User: I want to learn what improves a small binder against one target, a HEPN domain-containing protein from Bacteroidota. Here are the two chains.
Target sequence: MATFLEHIHQAKQNIQFLSDVNARINSQWDWQVTVSFYVAVHLVNAHIVQKSDNHYRSHEQVNNVLNPYNILSVSKLPEAIYLAYVKLQNLSRRARYLCSDNPDERTASAFHTSEKYFAKAVRELDKVISYFDQLYNLALAKIDLNCLRLKEDNLNFFTYKSSLEQRCEYPVPQ
Starting binder, 76 residues: VSADFNEGLFRDARRVMQEIISDLGDEARSLTRDVLRDVEALAASRAGGDDAIRRFAEILSRFFRQLRELERARSQ

Folding the sequences together gives this model.
Amino acid sequence: MATFLEHIHQAKQNIQFLSDVNARINSQWDWQVTVSFYVAVHLVNAHIVQKSDNHYRSHEQVNNVLNPYNILSVSKLPEAIYLAYVKLQNLSRRARYLCSDNPDERTASAFHTSEKYFAKAVRELDKVISYFDQLYNLALAKIDLNCLRLKEDNLNFFTYKSSLEQRCEYPVPQ
Amino acid sequence: VSADFNEGLFRDARRVMQEIISDLGDEARSLTRDVLRDVEALAASRAGGDDAIRRFAEILSRFFRQLRELERARSQ
Repeated sequence: MATFLEHIHQAKQNIQFLSDVNARINSQWDWQVTVSFYVAVHLVNAHIVQKSDNHYRSHEQVNNVLNPYNILSVSKLPEAIYLAYVKLQNLSRRARYLCSDNPDERTASAFHTSEKYFAKAVRELDKVISYFDQLYNLALAKIDLNCLRLKEDNLNFFTYKSSLEQRCEYPVPQ
Repeated sequence: VSADFNEGLFRDARRVMQEIISDLGDEARSLTRDVLRDVEALAASRAGGDDAIRRFAEILSRFFRQLRELERARSQ
């Protein structure tokens, strides 16, 4: 069973993966929405382990113990953070349904719809990350994302950078 | 693009794929076996450059297409 630190480590790995996929492949928005949710999954499971030393195998069980109205839970979240987590979970599931089996699913309309869901997922993930970063003093590094729909957003953890700016500033050679 | 960066990216993708598959159960594991093999082989090849990234993007698309088929079949 994963420890608090193992969950935090995996959340950090998923944040780095999100950044790397976003920087290298300016598409696959359904993937990026899903990865965003799995960052949050590890953060909430780290919290659950830290508060109760319990491990749950289903999203339903996790949601039950995070629910702010579950008076028996020591792992409950503030309502705003719980709602952000649940919305992110729903966006991840819906992103899979919005990508049709149609060979034309890469059309401009499908692309913009999926990017819209990614922008929504990032806004919710920003709330979740910011909460746990502050609660546990994780010192998480801020992340640049290329998503035009975030250009005018003022987020705590994520910053918009265009693909041209990312290429110029991104350390590619190792 | 360096081979070390690509290898890390591909291993991270495989790890996240395994997380998703674990959540969706054994049917997802069976449906995605070939995709998991392909991303592992791509990582093991230590291929650098943009061609490896293009192959990777194709693998990501195949994975999600399989997941969409599964989600649709199970229930709405």
Where does the binder sit?

Expert: It lays two helices, its first and third, across a mostly helical face of the target. Helix 1 runs over the target's F17, D20, W31, T34 and Y38, with N14 and H42 nearby. Helix 3 covers the target's I25, Q28, W31, D30 and R96, and reaches the loop at C99 and D101. So the site has a greasy, aromatic middle, centered on F17 and W31, with polar and charged residues around it. Everything here is computed, the structures as much as the outcomes: any effect on binding is a model's forecast, not a measurement.

User: Start with a double mutation in the binder, V16A plus F64P. What does it do?

Expert: V16, on helix 1, lies against the target's F17 and W31. F64, on helix 3, rests on D30, W31, T34 and R96. The double mutant falls far behind in the prediction, so the starting binder remains the working design. The model no longer settles on a clear binding arrangement. Proline tends to break helices, which may be part of the reason, but the pair can't be separated here.

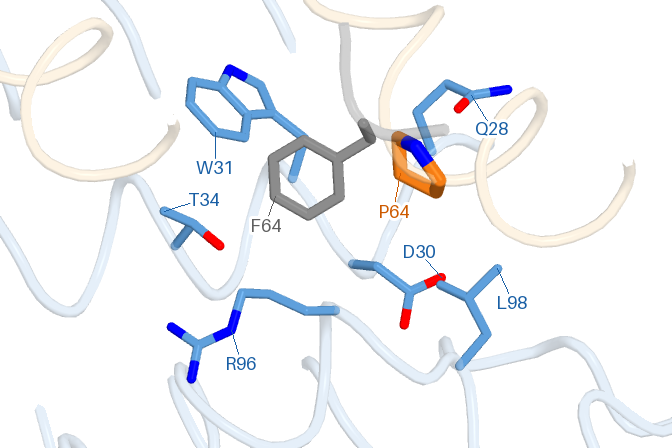
Close-up of F64P, with the old side chain in gray, the new one in orange and the target's residues, including W31 and R96, in blue. Each close-up shows one of several predicted models, with close polar atoms joined by dashes; the text goes by what most predictions agree on, which may be fewer bonds.

User: Next, L9F with I53L?

Expert: L9 on helix 1 touches the target's F17, D20 and V21, while I53 on helix 3 has only slight contact with R24 and I25. This design is favored by the calculation and becomes the working design. F9 keeps all three of L9's neighbors, and L53 now sits firmly against R24 and I25. The binder's F56 also gains W31, though V1, F5 and A57 each lose a contact. A larger ring and a better-placed leucine plausibly fill the greasy surface more fully, but the two changes share the credit.

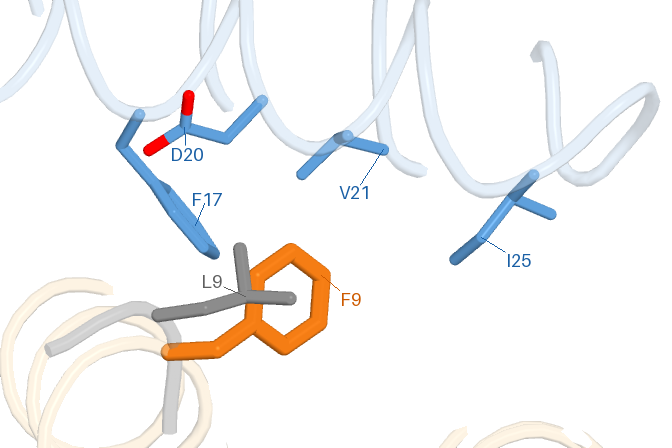
Close-up of L9F beside the target's F17, D20, V21 and I25.

User: From there, what about R15L and R68K together?

Expert: In the working design, R15 packs against the target's Q13 and hydrogen-bonds to N14. R68's side chain hydrogen-bonds to the backbone of R96 and rests on Y97. The pair is predicted to weaken binding greatly, and the working design stays put. The whole pose shifts, leaving L15 with a faint touch on Q10 and K68 with little more on R96. Leucine can't replace arginine's hydrogen bond, which may contribute, but this design doesn't show which mutation matters more.

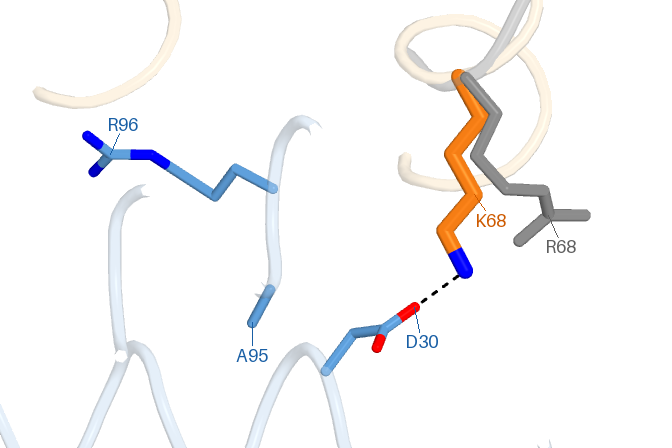
Close-up of R68K near the target's D30, A95 and R96, with the old binder laid onto the new pose.

User: Take V16 alone, then: V16T?

Expert: V16 still bridges the target's F17 and W31. Threonine, close to valine in size, is much less likely to bind, by the model, so V16 is kept. T16 holds on to W31 but loses F17, and the binder's F56 lets go of W31. A new hydrogen bond from the binder's N6 to R24 doesn't make up for it. The likely reason is polarity: a hydroxyl is a poor match for this greasy spot.

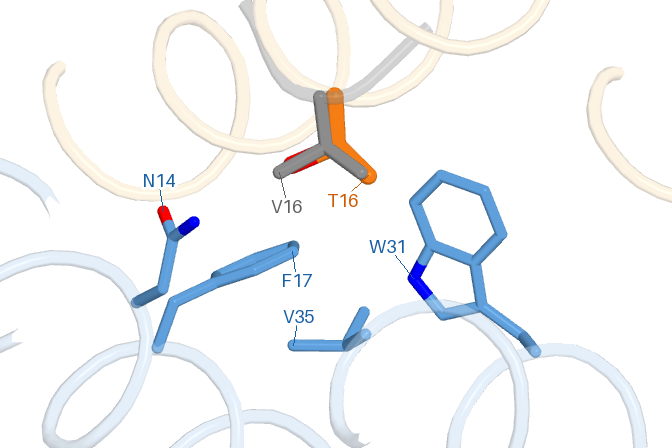
Close-up of V16T with the target's N14, F17, W31 and V35.

User: And F64Y, which only adds a hydroxyl to the ring?

Expert: F64 now leans on the target's D30, W31, R96 and C99. The mutation underperforms in silico by a wide margin, and phenylalanine stays. Y64 keeps D30 and W31 and even gains a hydrogen bond to T34, but it gives up R96 and C99. The added polar group may sit badly in this packed area, though the contacts alone don't fully explain so large a drop.

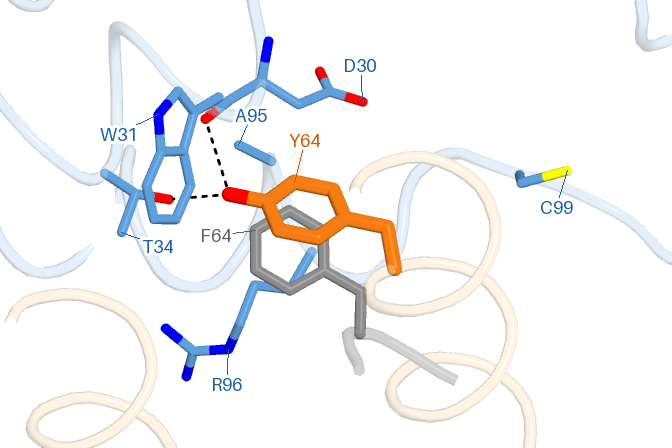
Close-up of F64Y among target residues that include D30, W31, T34 and R96.

User: Back to R15, by itself this time: R15I?

Expert: R15 has the same partners as before, Q13 and N14 on the target. R15I comes out behind in the prediction, plainly but not drastically, so the working design is unchanged. I15 merely grazes Q10, and the hydrogen bond to N14 is gone. The binder's S61 picks up a hydrogen bond to the backbone of S100. Isoleucine probably suits this polar patch of Q10, Q13 and N14 poorly because it can't hydrogen-bond through its side chain.

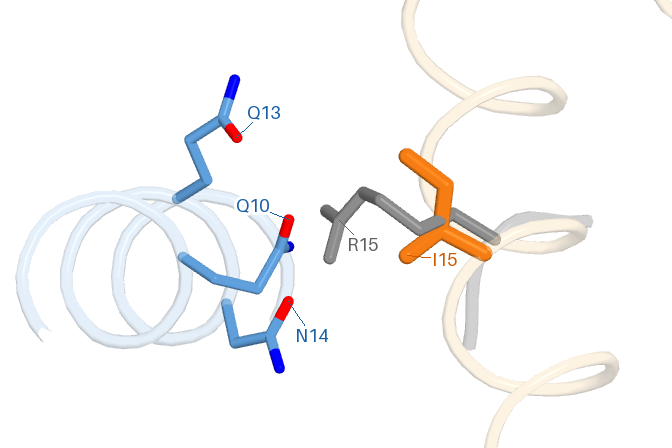
Close-up of R15I with the target's Q10, Q13 and N14.

User: What if the small A13 becomes large, as A13Y?

Expert: A13 sits against the target's F17. Tyrosine here is strongly disfavored by the calculation, and alanine stays. Y13 touches W31 instead of F17, in a different overall pose. The side chain is probably too bulky for a place where the helix lies close to the target.

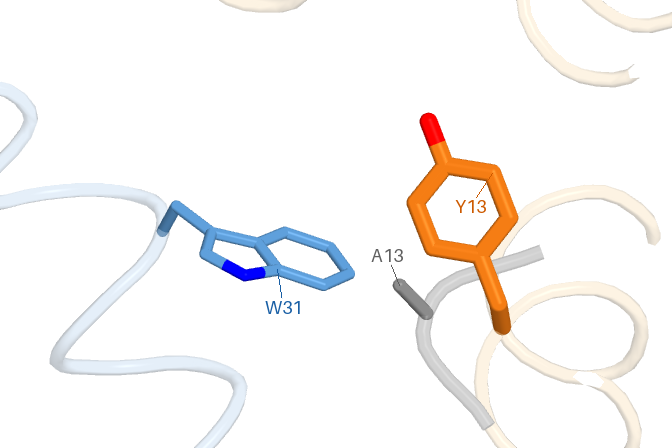
Close-up of A13Y near the target's W31, with the old binder laid onto the new pose.

User: Now L60Q with R72L, both on helix 3.

Expert: L60 packs on the target's Q28 and W31, while R72 makes only slight contact with Y97. The double mutant is predicted to weaken binding, so neither change is carried forward. Q60 keeps W31 but loses Q28. L72 gains a real contact with Y97, the binder's I20 reaches W31, and F64 reaches T34. Those gains don't rescue the design. A polar side chain over W31 may be the cost, but R72L hasn't been tested apart from it.

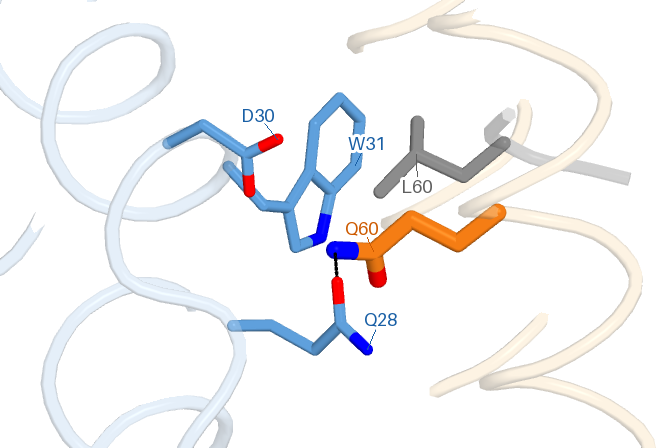
Close-up of L60Q beside the target's Q28, D30 and W31.

User: How about G49E, where the glycine has no steady contact?

Expert: This single mutation comes out ahead in the prediction and joins the working design. E49 forms a salt bridge with the target's R24, although the binder's L53 loses its own contact with R24. The likely gain is simple charge pairing: an acid placed next to a basic residue that had no salt bridge.

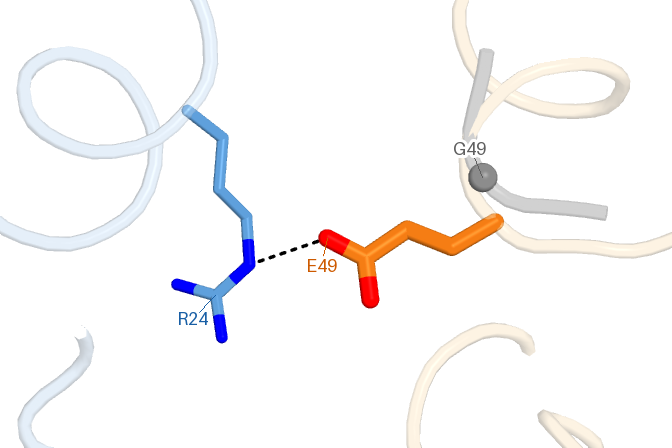
Close-up of G49E and the target's R24.

User: E71D keeps the charge but shortens the side chain. Does that matter?

Expert: E71 has a salt bridge with the target's R96 and a hydrogen bond to Y97. By the model, E71D is about as likely to bind as before, so the working design keeps its glutamate. D71 makes the same two contacts, which fits the idea that the acid matters more than its length.

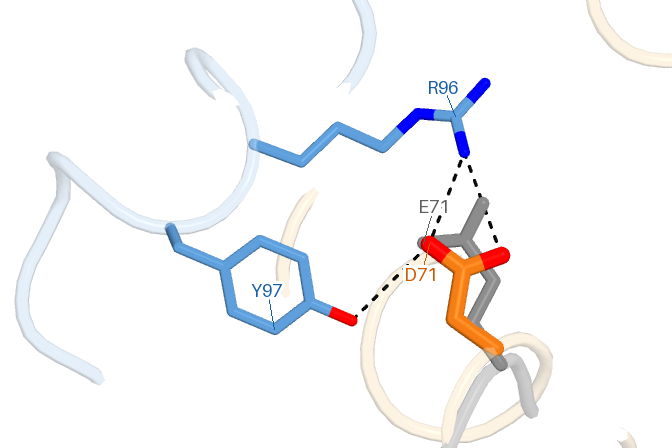
Close-up of E71D with the target's R96 and Y97.

User: Try F5L and V16D together.

Expert: F5 packs on the target's R24, and V16 on F17 and W31. The pair underperforms in silico by a large margin, and the working design stands. No clear binding arrangement survives. A charge at V16, facing two aromatic rings, is a plausible culprit, but F5L came along with it.

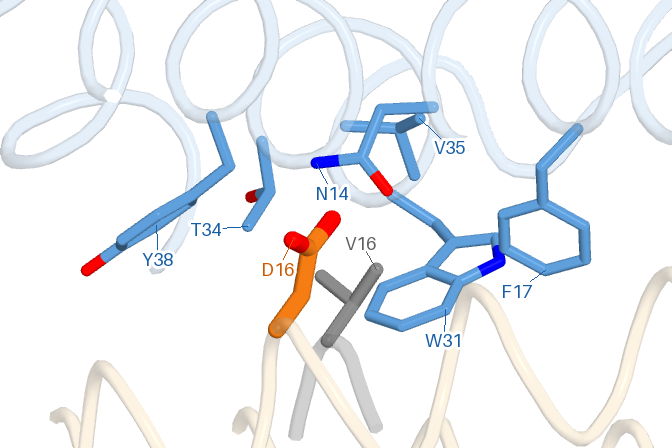
Close-up of V16D near target residues that include F17, W31 and V35, with the variant laid onto the earlier design's pose.

User: And F5L with R68Q?

Expert: F5 is again on R24. R68's side chain hydrogen-bonds to the backbone of the target's R96 and packs on R96 and Y97. This design is less likely to bind, by the model, and is set aside. L5 and Q68 keep only faint contact with those partners, and the binder's E71 loses its hydrogen bond to Y97. L53 gains R24 and F56 gains I25, without making up the difference. Glutamine is shorter than arginine and uncharged, which may loosen this edge, but the blame can't be divided.

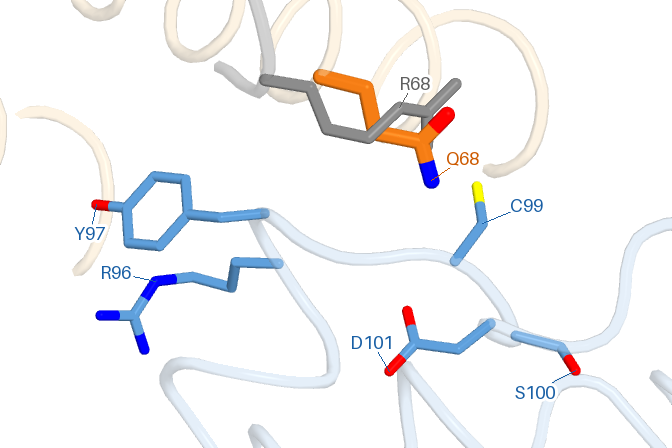
Close-up of R68Q with target residues that include R96, Y97 and D101.

User: L60S plus F64M?

Expert: L60 covers the target's Q28 and W31; F64 covers D30, W31 and R96. The pair is disfavored by the calculation, so both originals remain. S60 trades its packing for a hydrogen bond to Q28. M64 keeps W31 and R96 and swaps D30 for T34. The binder's F9, F56 and F63 each gain a contact, while R15 and E71 each lose one. Serine's small, polar side chain probably leaves W31 less well covered, though methionine's share is unknown.

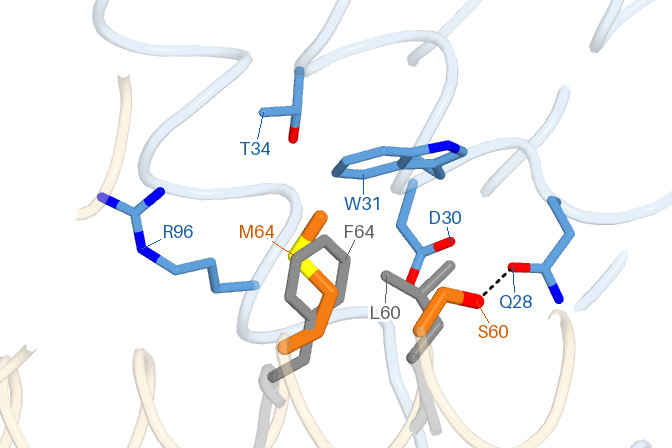
Close-up of F64M and L60S over the target's Q28, D30, W31, T34 and R96.

User: What about I20T with A57V?

Expert: I20 packs on the target's T34 and Y38, and A57 has a slight touch on Q28. The double mutant outperforms the working design in silico and replaces it. T20 keeps only Y38, while V57 packs on both I25 and Q28. Elsewhere in the binder, V16 reaches V35, L53 regains R24 and F56 gains I25. Valine's extra bulk likely helps fill the space by I25, but I20T can't be credited or faulted separately.

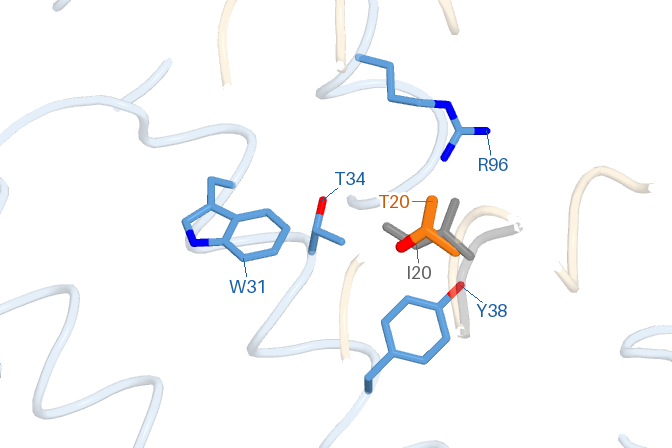
Close-up of I20T with the target's W31, T34, Y38 and R96.

User: And F56Y?

Expert: F56 lies on the target's I25 and W31. Tyrosine is predicted to weaken binding severely, and F56 stays. The model finds no clear arrangement for the variant. The new hydroxyl may be unwelcome between greasy neighbors, but with no reliable pose the contacts can't confirm it.

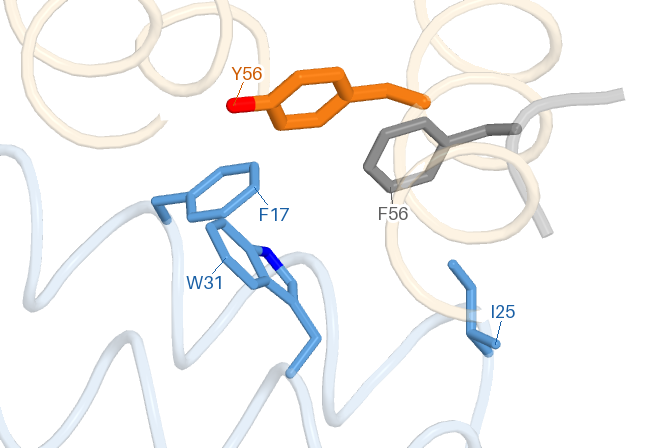
Close-up of F56Y with the target's F17, I25 and W31.

User: So which design ends up best?

Expert: The one carrying L9F, I53L, G49E, I20T and A57V, which is predicted to bind far better than the starting binder.
Final binder: VSADFNEGFFRDARRVMQETISDLGDEARSLTRDVLRDVEALAASRAGEDDALRRFVEILSRFFRQLRELERARSQ

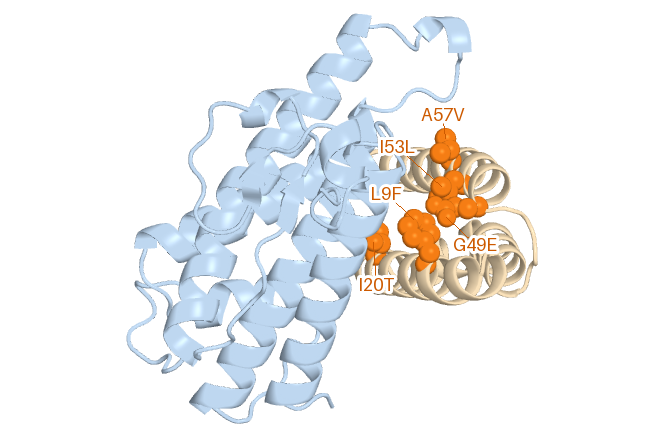
The whole final complex, with the target in pale blue, the binder in pale orange and the side chains that differ from the start as orange spheres.

User: What does this target want from a binder, then?

Expert: The predictions favor a greasy core over the target's F17, I25 and W31. V16, F56 and F64 carry much of it: each did far worse with just a hydroxyl-bearing replacement, so keep them nonpolar, and keep F56 and F64 as phenylalanine. L60 probably belongs to this core too, though its polar replacements were tried only alongside other mutations. A13 should stay small. F9, L53 and V57 suit the surrounding surface, but they arrived in pairs, so their separate worth is unsettled, as is that of T20.

Around the core, match the target's polarity and charge. R15 should be able to hydrogen-bond near Q10 and N14, since isoleucine alone did worse there. An acid at position 49 pairs with R24, and one at 71 pairs with R96, where aspartate serves about as well as glutamate. Arginine looks like the best choice at 68, by R96 and the loop after it, and phenylalanine at 5, by R24, but both were tested only in combinations.

Above all, avoid putting polar groups into the core, bulk at A13 or a greasy side chain at R15. And don't just count contacts: several designs gained some and were still predicted to bind less well.